User: The target is a substrate-binding protein from a glycine betaine/proline transport system in Pseudomonadota, and the binder is a nanobody.

Target sequence: MAADITIITIDLSFHRAATGLVRATLENFGVATRERLAPHEKAFELFRSGEGDLLCSAWLPSSHGIYLDPIAHEVEKLTVLYRPYAFWGVPDYVPAESVGSIWDLAKPGVVSRMNKRIQGIGPGAGISRFSRKVLEQYDLSRHGYAFENGTLDDCVRAYEQAVEAREWAIVPLWQPQFLHETHHIRTLEDPLGLLGGVDDATLVARKDRLGTLPAAAVEALRTLRPGNGMISSIDYLISRQGRDPVDAAREVGAF

Starting nanobody: QVQLVESGGGLVQTGGSLRLSCAASGRGLRILTMGWFRQAPGKEREFVSSIFWEMGLIFYANSVKGRFTISRDNAKNTVYLQMNSLKAEDTAVYYCAAKTIPDGVTSYRLSTIYWGQGTQVTVSS

Here is the predicted structure of the unmutated complex.
């Protein structure tokens, strides 16, 4: 236990996947780590107060930039771990010529066939807020489409059940996410751009804590770029197979 | 589709050094990890070292830590193993391995491992 580093992790499975890789990396250098899980706002409060040395991960600049602004001079952005983005998707058996964009959801032939209940996640999540804008701006409510909040499990199960029944259904989702490991989800075009753009999921550190780490360990962290695919694969091992995040990260990356 | 060509093996005295190279060639596949395994006569093939291809994260077996160094040249699709302070127990056929996925595939769970033909390393007293 030459060094004892606290990592604040936002309590969502793909953030835990990314922390698993960060911890695996630090272990190679004999650095002991502890993880503190917290929801978004509390996680950033803990980080700003000095209760954590690293935060995994800040979605910058859009989603989480305002939480770091007060201490911007005290933090370093070590690396972009992955580049998340949100979308509305359909199963790949829904013909692209029938449903290629969100605009197509209003076509009479699509309205008559599509499951109009869109099962999302919690109301405060970005994808949920964006989805309500999509309903409004594409005028989908007049055709019977409705967005419902729920848990991540509610969202995933609704999609899985629809696919099992070969139904036409919409999933409000994002990359990285474990569902991509087992399903081919076709992204609908969003011509109005309401589902947002790509963020940089950034590993951030307090500058005054980096000097306590071996220089080689810090350099290794600065070169971590697993990307959406690796994070989704680790997330799958955690969420669907109950694996420890560090073990899952090692399994995906090692032979 | 991926071919791995090892080089640099040979005969060396205890305490000596060798540098192994492995060049990967092929198309339609993306390399995730490259690494080295070894197999001594009558023993199972064992892990020696690996490196994540794009991000450079390295792993070593305990038996070689501090003596062996893995490195890569992404432009040449080549991995290297610098072996210092060689011991008799390091005598083995050394195999290069590449963990790959098809271009356009994002799931790392769909990987395939390709192996080289091996290069003999003999450490004499």
């Amino acid at each position: 236990m030459a060094a004892d580093i606290t990592i604040i992790t936002i309590d969502l499975s793909f953030h835990r996947a990314a922390t698993g890789l960060v911890r695996a990396t630090l272990e190679n250098f004999g650095v002991a780590t502890r993880e503190r899980l917290a929801p978004h706002e509390k996680a950033f409060e803990l980080f700003r107060s000095g209760e954590g040395d690293l935060l995994c991960s800040a979605w910058l600049p859009s989603s989480h930039g305002i939480y770091l602004d007060p201490i911007a001079h005290e933090v370093e952005k070590l690396t972009v771990l992955y580049r998340p983005y949100a979308f509305w998707g359909v199963p790949d058996y829904v013909p692209a010529e029938s449903v290629g964009s969100i605009w197509d959801l209003a076509k009479p032939g699509v309205v008559s066939r599509m499951n109009k209940r869109i099962q999302g996640i919690g109301p405060g999540a970005g994808i949920s807020r964006f989805s309500r804008k999509v309903l409004e701006q594409y005028d989908l409510s007049r055709h019977g489409y409705a967005f419902e909040n729920g848990t991540l499990d509610d969202c995933v199960r609704a999609y899985e059940q629809a696919v099992e029944a070969r139904e036409w259904a919409i999933v409000p989702l994002w990359q990285p996410q474990f569902l991509h490991e087992t399903h081919h989800i076709r992204t609908l075009e969003d011509p109005l751009g309401l589902l947002g753009g790509v963020d940089d999921a950034t590993l951030v550190a307090r500058k005054d804590r980096l000097g306590t780490l071996p220089a080689a360990a810090v350099e290794a962290l600065r070169t971590l770029r697993p990307g959406n695919g690796m994070i989704s694969s680790i997330d799958y091992l955690i969420s669907r197979q109950g694996r420890d995040p560090v073990d899952a990260a090692r399994e995906v990356g090692a032979f | 589709q991926v071919q791995l060509v090892e080089s640099g093996g040979g005969l060396v005295q205890t305490g000596g050094s060798l540098r192994l190279s492995c060049a990967a060639s092929g198309r339609g596949l993306r390399i995730l990890t490259m690494g080295w395994f070894r197999q001594a006569p009558g023993k199972e093939r064992e892990f020696v070292s690996s490196i994540f291809w794009e991000m450079g994260l390295i792993f070593y077996a305990n038996s070689v830590k501090g003596r062996f160094t893995i490195s890569r040249d992404n432009a040449k699709n080549t991995v290297y193993l610098q072996m210092n302070s060689l011991k008799a127990e390091d005598t083995a056929v050394y195999y290069c391995a590449a963990k790959t996925i098809p271009d356009g595939v994002t799931s790392y769970r769909l990987s395939t491992i390709y192996w080289g033909q091996g290069t003999q390393v003999t450490v004499s007293s």

Where do they meet?

Model: The site is mostly helical, taking in target L21 to N28, the area around E181, T223 to S233, and the chain's end from A249 to F255. Numbering is sequential along each chain, not by an antibody scheme.

Binder T33, F37, S50, A97, K99 and I113 surround target F255. CDR2 lies against target L21, T25, M230 and G253, while CDR3 reaches target E181, G229 and S233. All structures and effects on binding here are computed predictions, not laboratory measurements.

User: What does T33→W do in the binder's CDR1?

Model: It is predicted to be damaging. Threonine rests against target F255, whereas the tryptophan candidate has no reliable placement. The large ring probably crowds the space that F255 occupies.

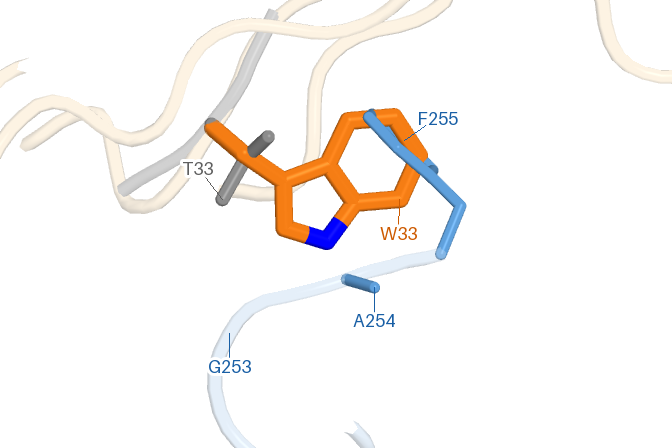
T33→W overlaid on the earlier pose near target G253, A254 and F255, with the old side chain gray, the new one orange and target residues blue. Only one of the repeated predictions is pictured each time, with dashes for its possible hydrogen bonds; the text goes by what most predictions agree on, which may be fewer bonds.

User: And T33→A?

Model: This mutation is predicted to be advantageous, and the candidate becomes the current lead. Alanine still touches target F255. Binder F52 gains contact with target L21 and A254, and binder K99 adds a hydrogen bond to the backbone of target E251. A smaller side chain may let the target's end settle more snugly.

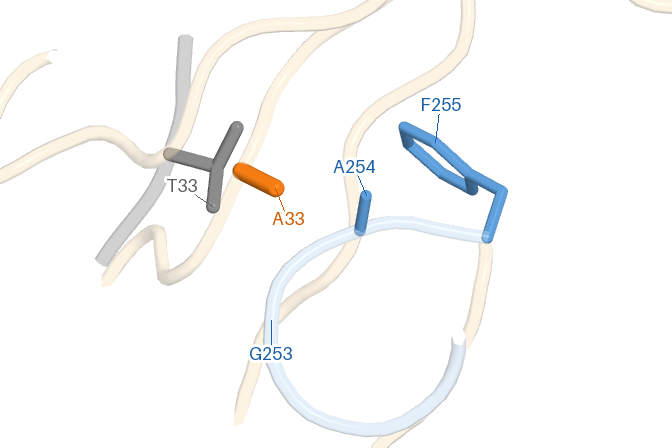
T33→A beside target G253, A254 and F255.

User: How does L32→E + F52→Y + A97→F fare?

Model: The combination is predicted to be severely damaging. In the current lead, binder L32 grazes target G253, binder F52 contacts target L21, M230, G253 and A254, and binder A97 meets target F255. The candidate cannot be positioned with confidence. Crowding around F255 is plausible, but so is a cost from the new charge or hydroxyl, and no mutation can be singled out.

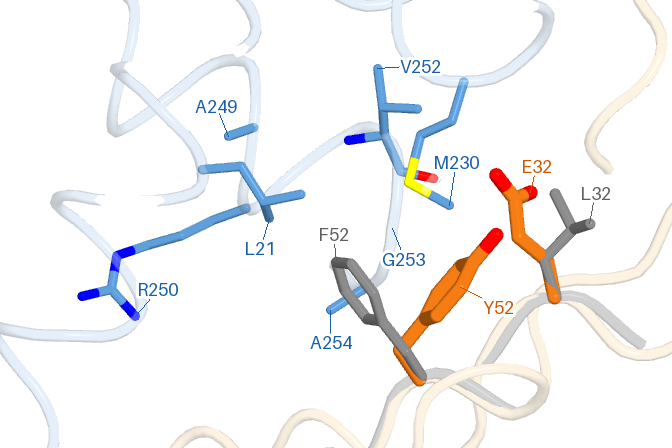
F52→Y and L32→E overlaid on the earlier pose, near target L21, M230, G253 and A254.

User: What about S107→R in CDR3?

Model: The prediction is that it is damaging. Serine hydrogen-bonds to target E181. Arginine bonds to that residue's backbone and lies along target E181, T182 and H183, without forming a salt bridge. The added contacts do not explain the setback, though confining a long, flexible side chain may carry a cost.

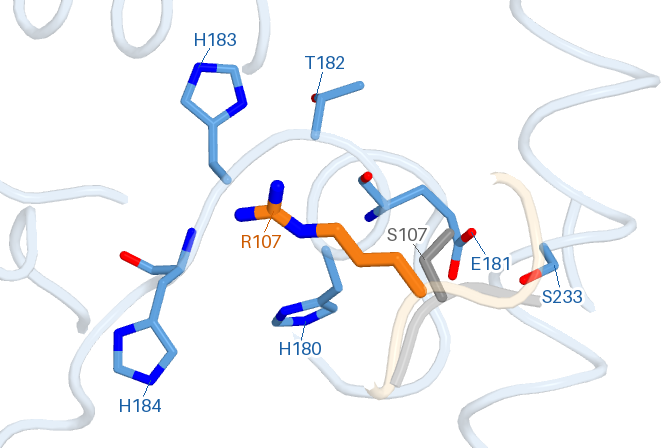
S107→R with target H180 through H184 and S233.

User: What happens with A33→V + M34→W + S107→Y?

Model: Together they are predicted to be highly damaging. Beforehand, binder A33 contacts target F255, binder M34 only brushes it, and binder S107 bonds to target E181. Afterward, no dependable arrangement emerges. All three side chains grow, and valine may take back the room alanine provides, but their effects cannot be separated.

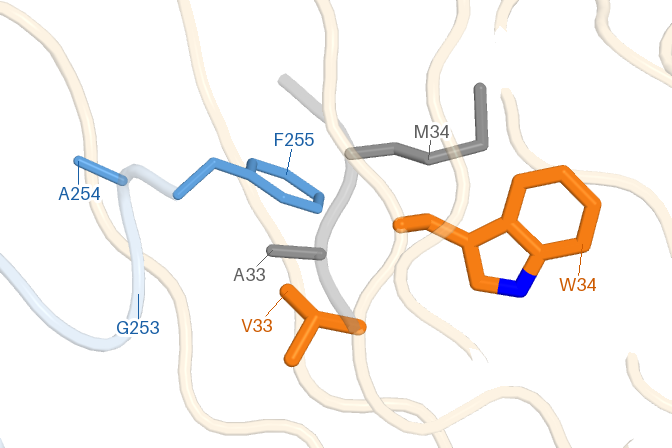
A33→V and M34→W near target G253, A254 and F255.

User: How about Y108→Q in CDR3?

Model: Glutamine is predicted to be very damaging here. The tyrosine lies against target G229, M230 and V252, with a backbone hydrogen bond to target S233. The candidate has no trustworthy binding geometry, which suggests that a polar amide is a poor cover for this largely nonpolar patch.

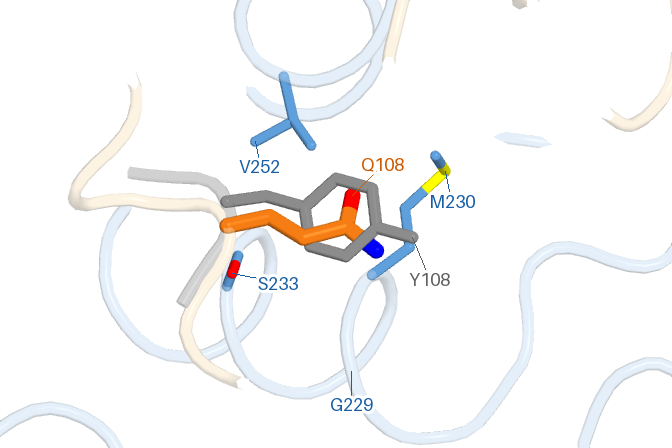
Y108→Q with target G229, M230, S233 and V252.

User: And Y108→T?

Model: This too is predicted to be strongly damaging, and the nanobody's placement again becomes uncertain. Short, branched and partly polar, threonine probably cannot span the surface that tyrosine covers at target G229, M230 and V252.

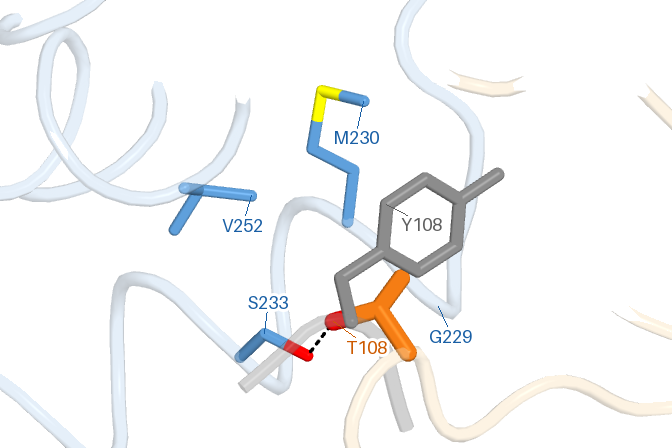
Y108→T beside target G229, M230, S233 and V252.

User: What does S107→N do?

Model: It is predicted to be advantageous, so the current lead now carries T33→A + S107→N. Serine's hydrogen bond to target E181 gives way to one from asparagine to the E181 backbone. Arginine reaches that backbone too, so the bond alone cannot explain the gain. A compact, neutral amide may simply fit more easily.

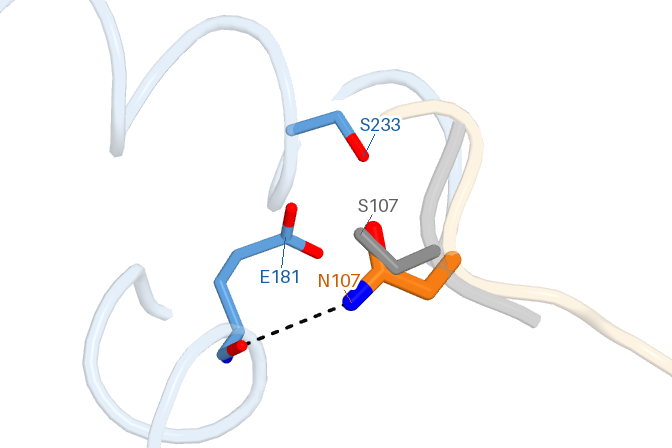
S107→N near target E181 and S233.

User: What about nearby R109→P?

Model: A severely damaging effect is predicted. Arginine forms a salt bridge with target E181 and leans on target S233 and Y236, while the proline candidate finds no convincing position. Proline removes both charge and reach and also constrains the backbone, any of which could unsettle CDR3.

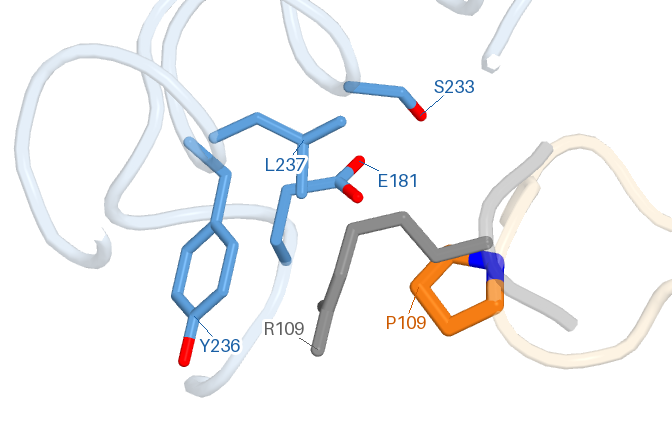
R109→P overlaid on the earlier pose, with target E181, S233, Y236 and L237.

User: How does L57→I in CDR2 compare?

Model: It is predicted to be damaging. Leucine touches target T25, whereas isoleucine touches target A220. Binder F59 picks up target A254, but binder F52 loses target M230. Branching closer to the backbone seems to rearrange the loop's packing, even though size and hydrophobicity hardly change.

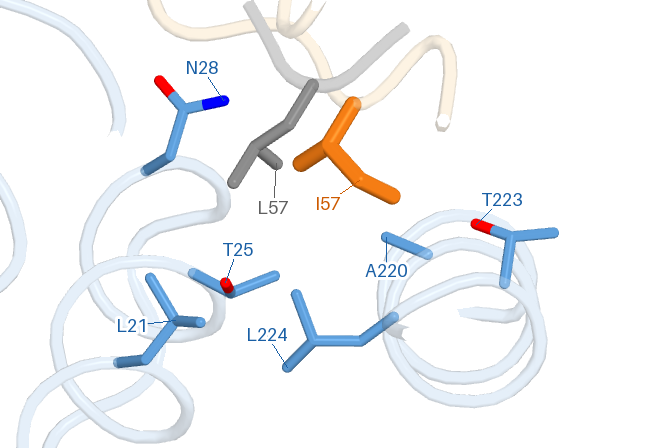
L57→I among target L21, T25, N28, A220, T223 and L224.

User: And F52→L in the same loop?

Model: That mutation is predicted to be highly damaging. Phenylalanine bridges target L21, M230, G253 and A254, and with leucine the complex is no longer modelled reliably. Hydrophobicity alone appears insufficient, and a broad, flat ring may be needed.

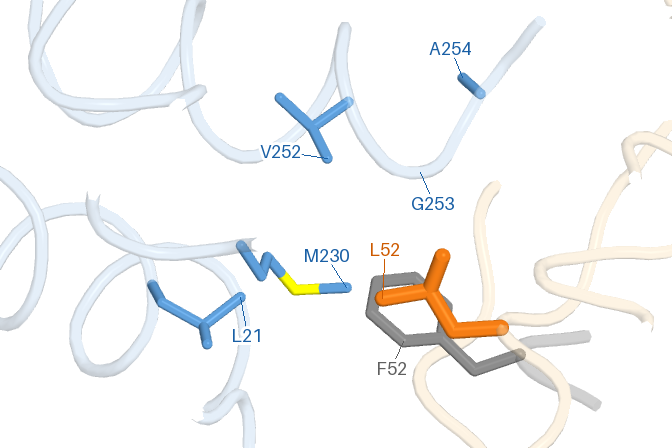
F52→L with target L21, M230, V252, G253 and A254.

User: What comes of S111→Y in CDR3?

Model: Tyrosine there is predicted to be damaging. Serine makes no consistent contact with the target, and tyrosine only skims target E251, while binder F59 gains contact with target A254. These small changes offer no clear reason for the decline.

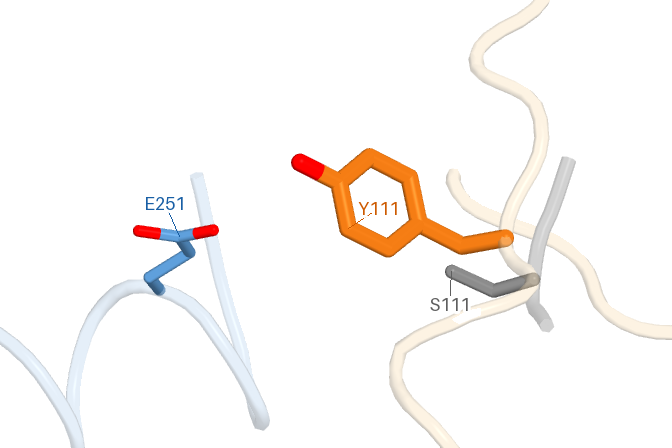
S111→Y near target E251.

User: What does M55→I do in CDR2?

Model: The mutation is predicted to be damaging. Methionine stretches along target L224, R225, P226 and M230, and isoleucine keeps all but R225. Binder F52 exchanges target L21 and A254 for V252, binder Y108 adds packing against target S233, and binder F59 loses target N28. An unbranched, flexible side chain probably follows this target loop better than a shorter, branched one.

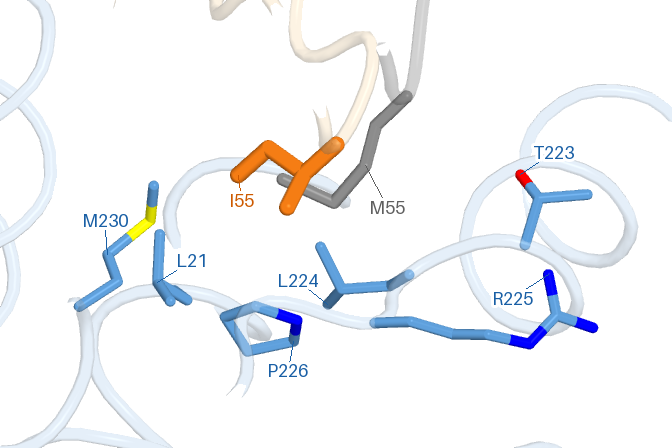
M55→I with target L21, T223 through P226, and M230.

User: How does M34→Y + F52→W + Y108→M fare?

Model: This set is predicted to be strongly advantageous, and the candidate becomes the current lead. The nanobody shifts on the target. Binder W52 keeps target M230 and G253, trades L21 and A254 for F255, and hydrogen-bonds to the G253 backbone, which a phenylalanine ring cannot do. Binder M108 retains target G229 and M230 but gives up V252 and the bond to S233. Binder Y34, like the methionine before it, only brushes target F255.

Elsewhere, binder F47 meets target A254, binder S50 bonds to the backbone of target G253, and binder M55 forms a backbone-to-backbone hydrogen bond with target R225. Binder M55, L57 and F59 lose their contacts with target L224, T25 and N28, respectively.

Tryptophan may anchor the target's end, while methionine may supply nonpolar reach that glutamine and threonine lack. Because the mutations arrive together, none can take the credit alone.

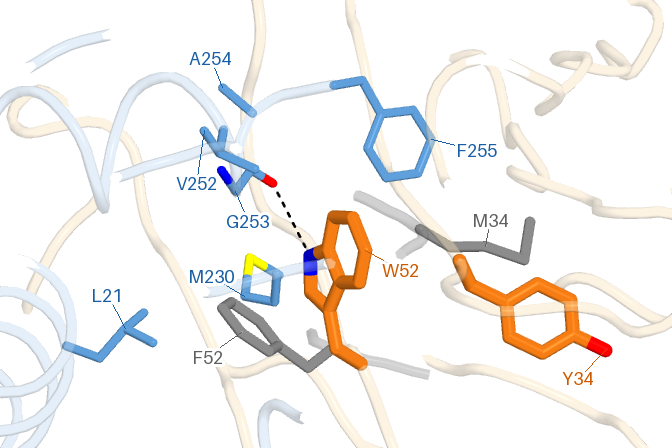
F52→W and M34→Y with target L21, M230 and V252 through F255.

User: Which design is best overall?

Model: The one carrying T33→A + M34→Y + F52→W + S107→N + Y108→M. These mutations are predicted to be highly advantageous relative to the start, and the interface is modelled with confidence.

Final nanobody: QVQLVESGGGLVQTGGSLRLSCAASGRGLRILAYGWFRQAPGKEREFVSSIWWEMGLIFYANSVKGRFTISRDNAKNTVYLQMNSLKAEDTAVYYCAAKTIPDGVTNMRLSTIYWGQGTQVTVSS

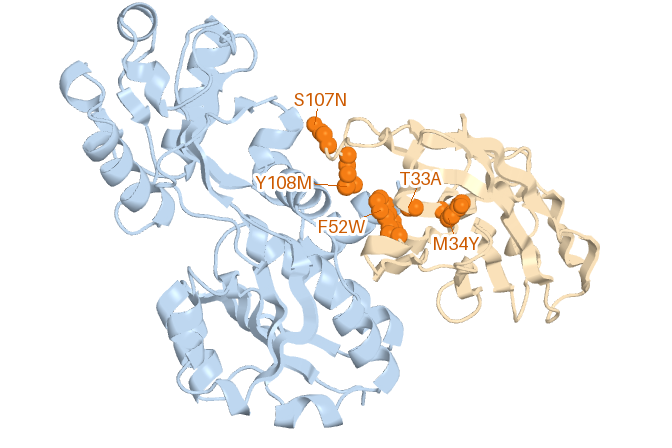
The whole final complex, with the target pale blue, the binder pale orange and side chains that differ from the start as orange spheres.

User: What does this target want from a binder?

Model: The predictions favor a pocket for target F255, lined by binder A33, F37, W52, A97, K99 and I113, with position 33 kept small. They favor an aromatic ring at binder 52, against target M230 and G253, and a long, largely nonpolar side chain at binder 108, over target G229 and M230. Methionine suits binder 55 and leucine suits 57. Near target E181, the preference is for compact, neutral asparagine at binder 107 and arginine at 109.

On the binder, the predictions argue against bulk at 33, leucine at 52, isoleucine at 55 or 57, arginine at 107, glutamine or threonine at 108, proline at 109 and tyrosine at 111. Positions 32, 34 and 97 change only in combinations, so their individual preferences remain unresolved.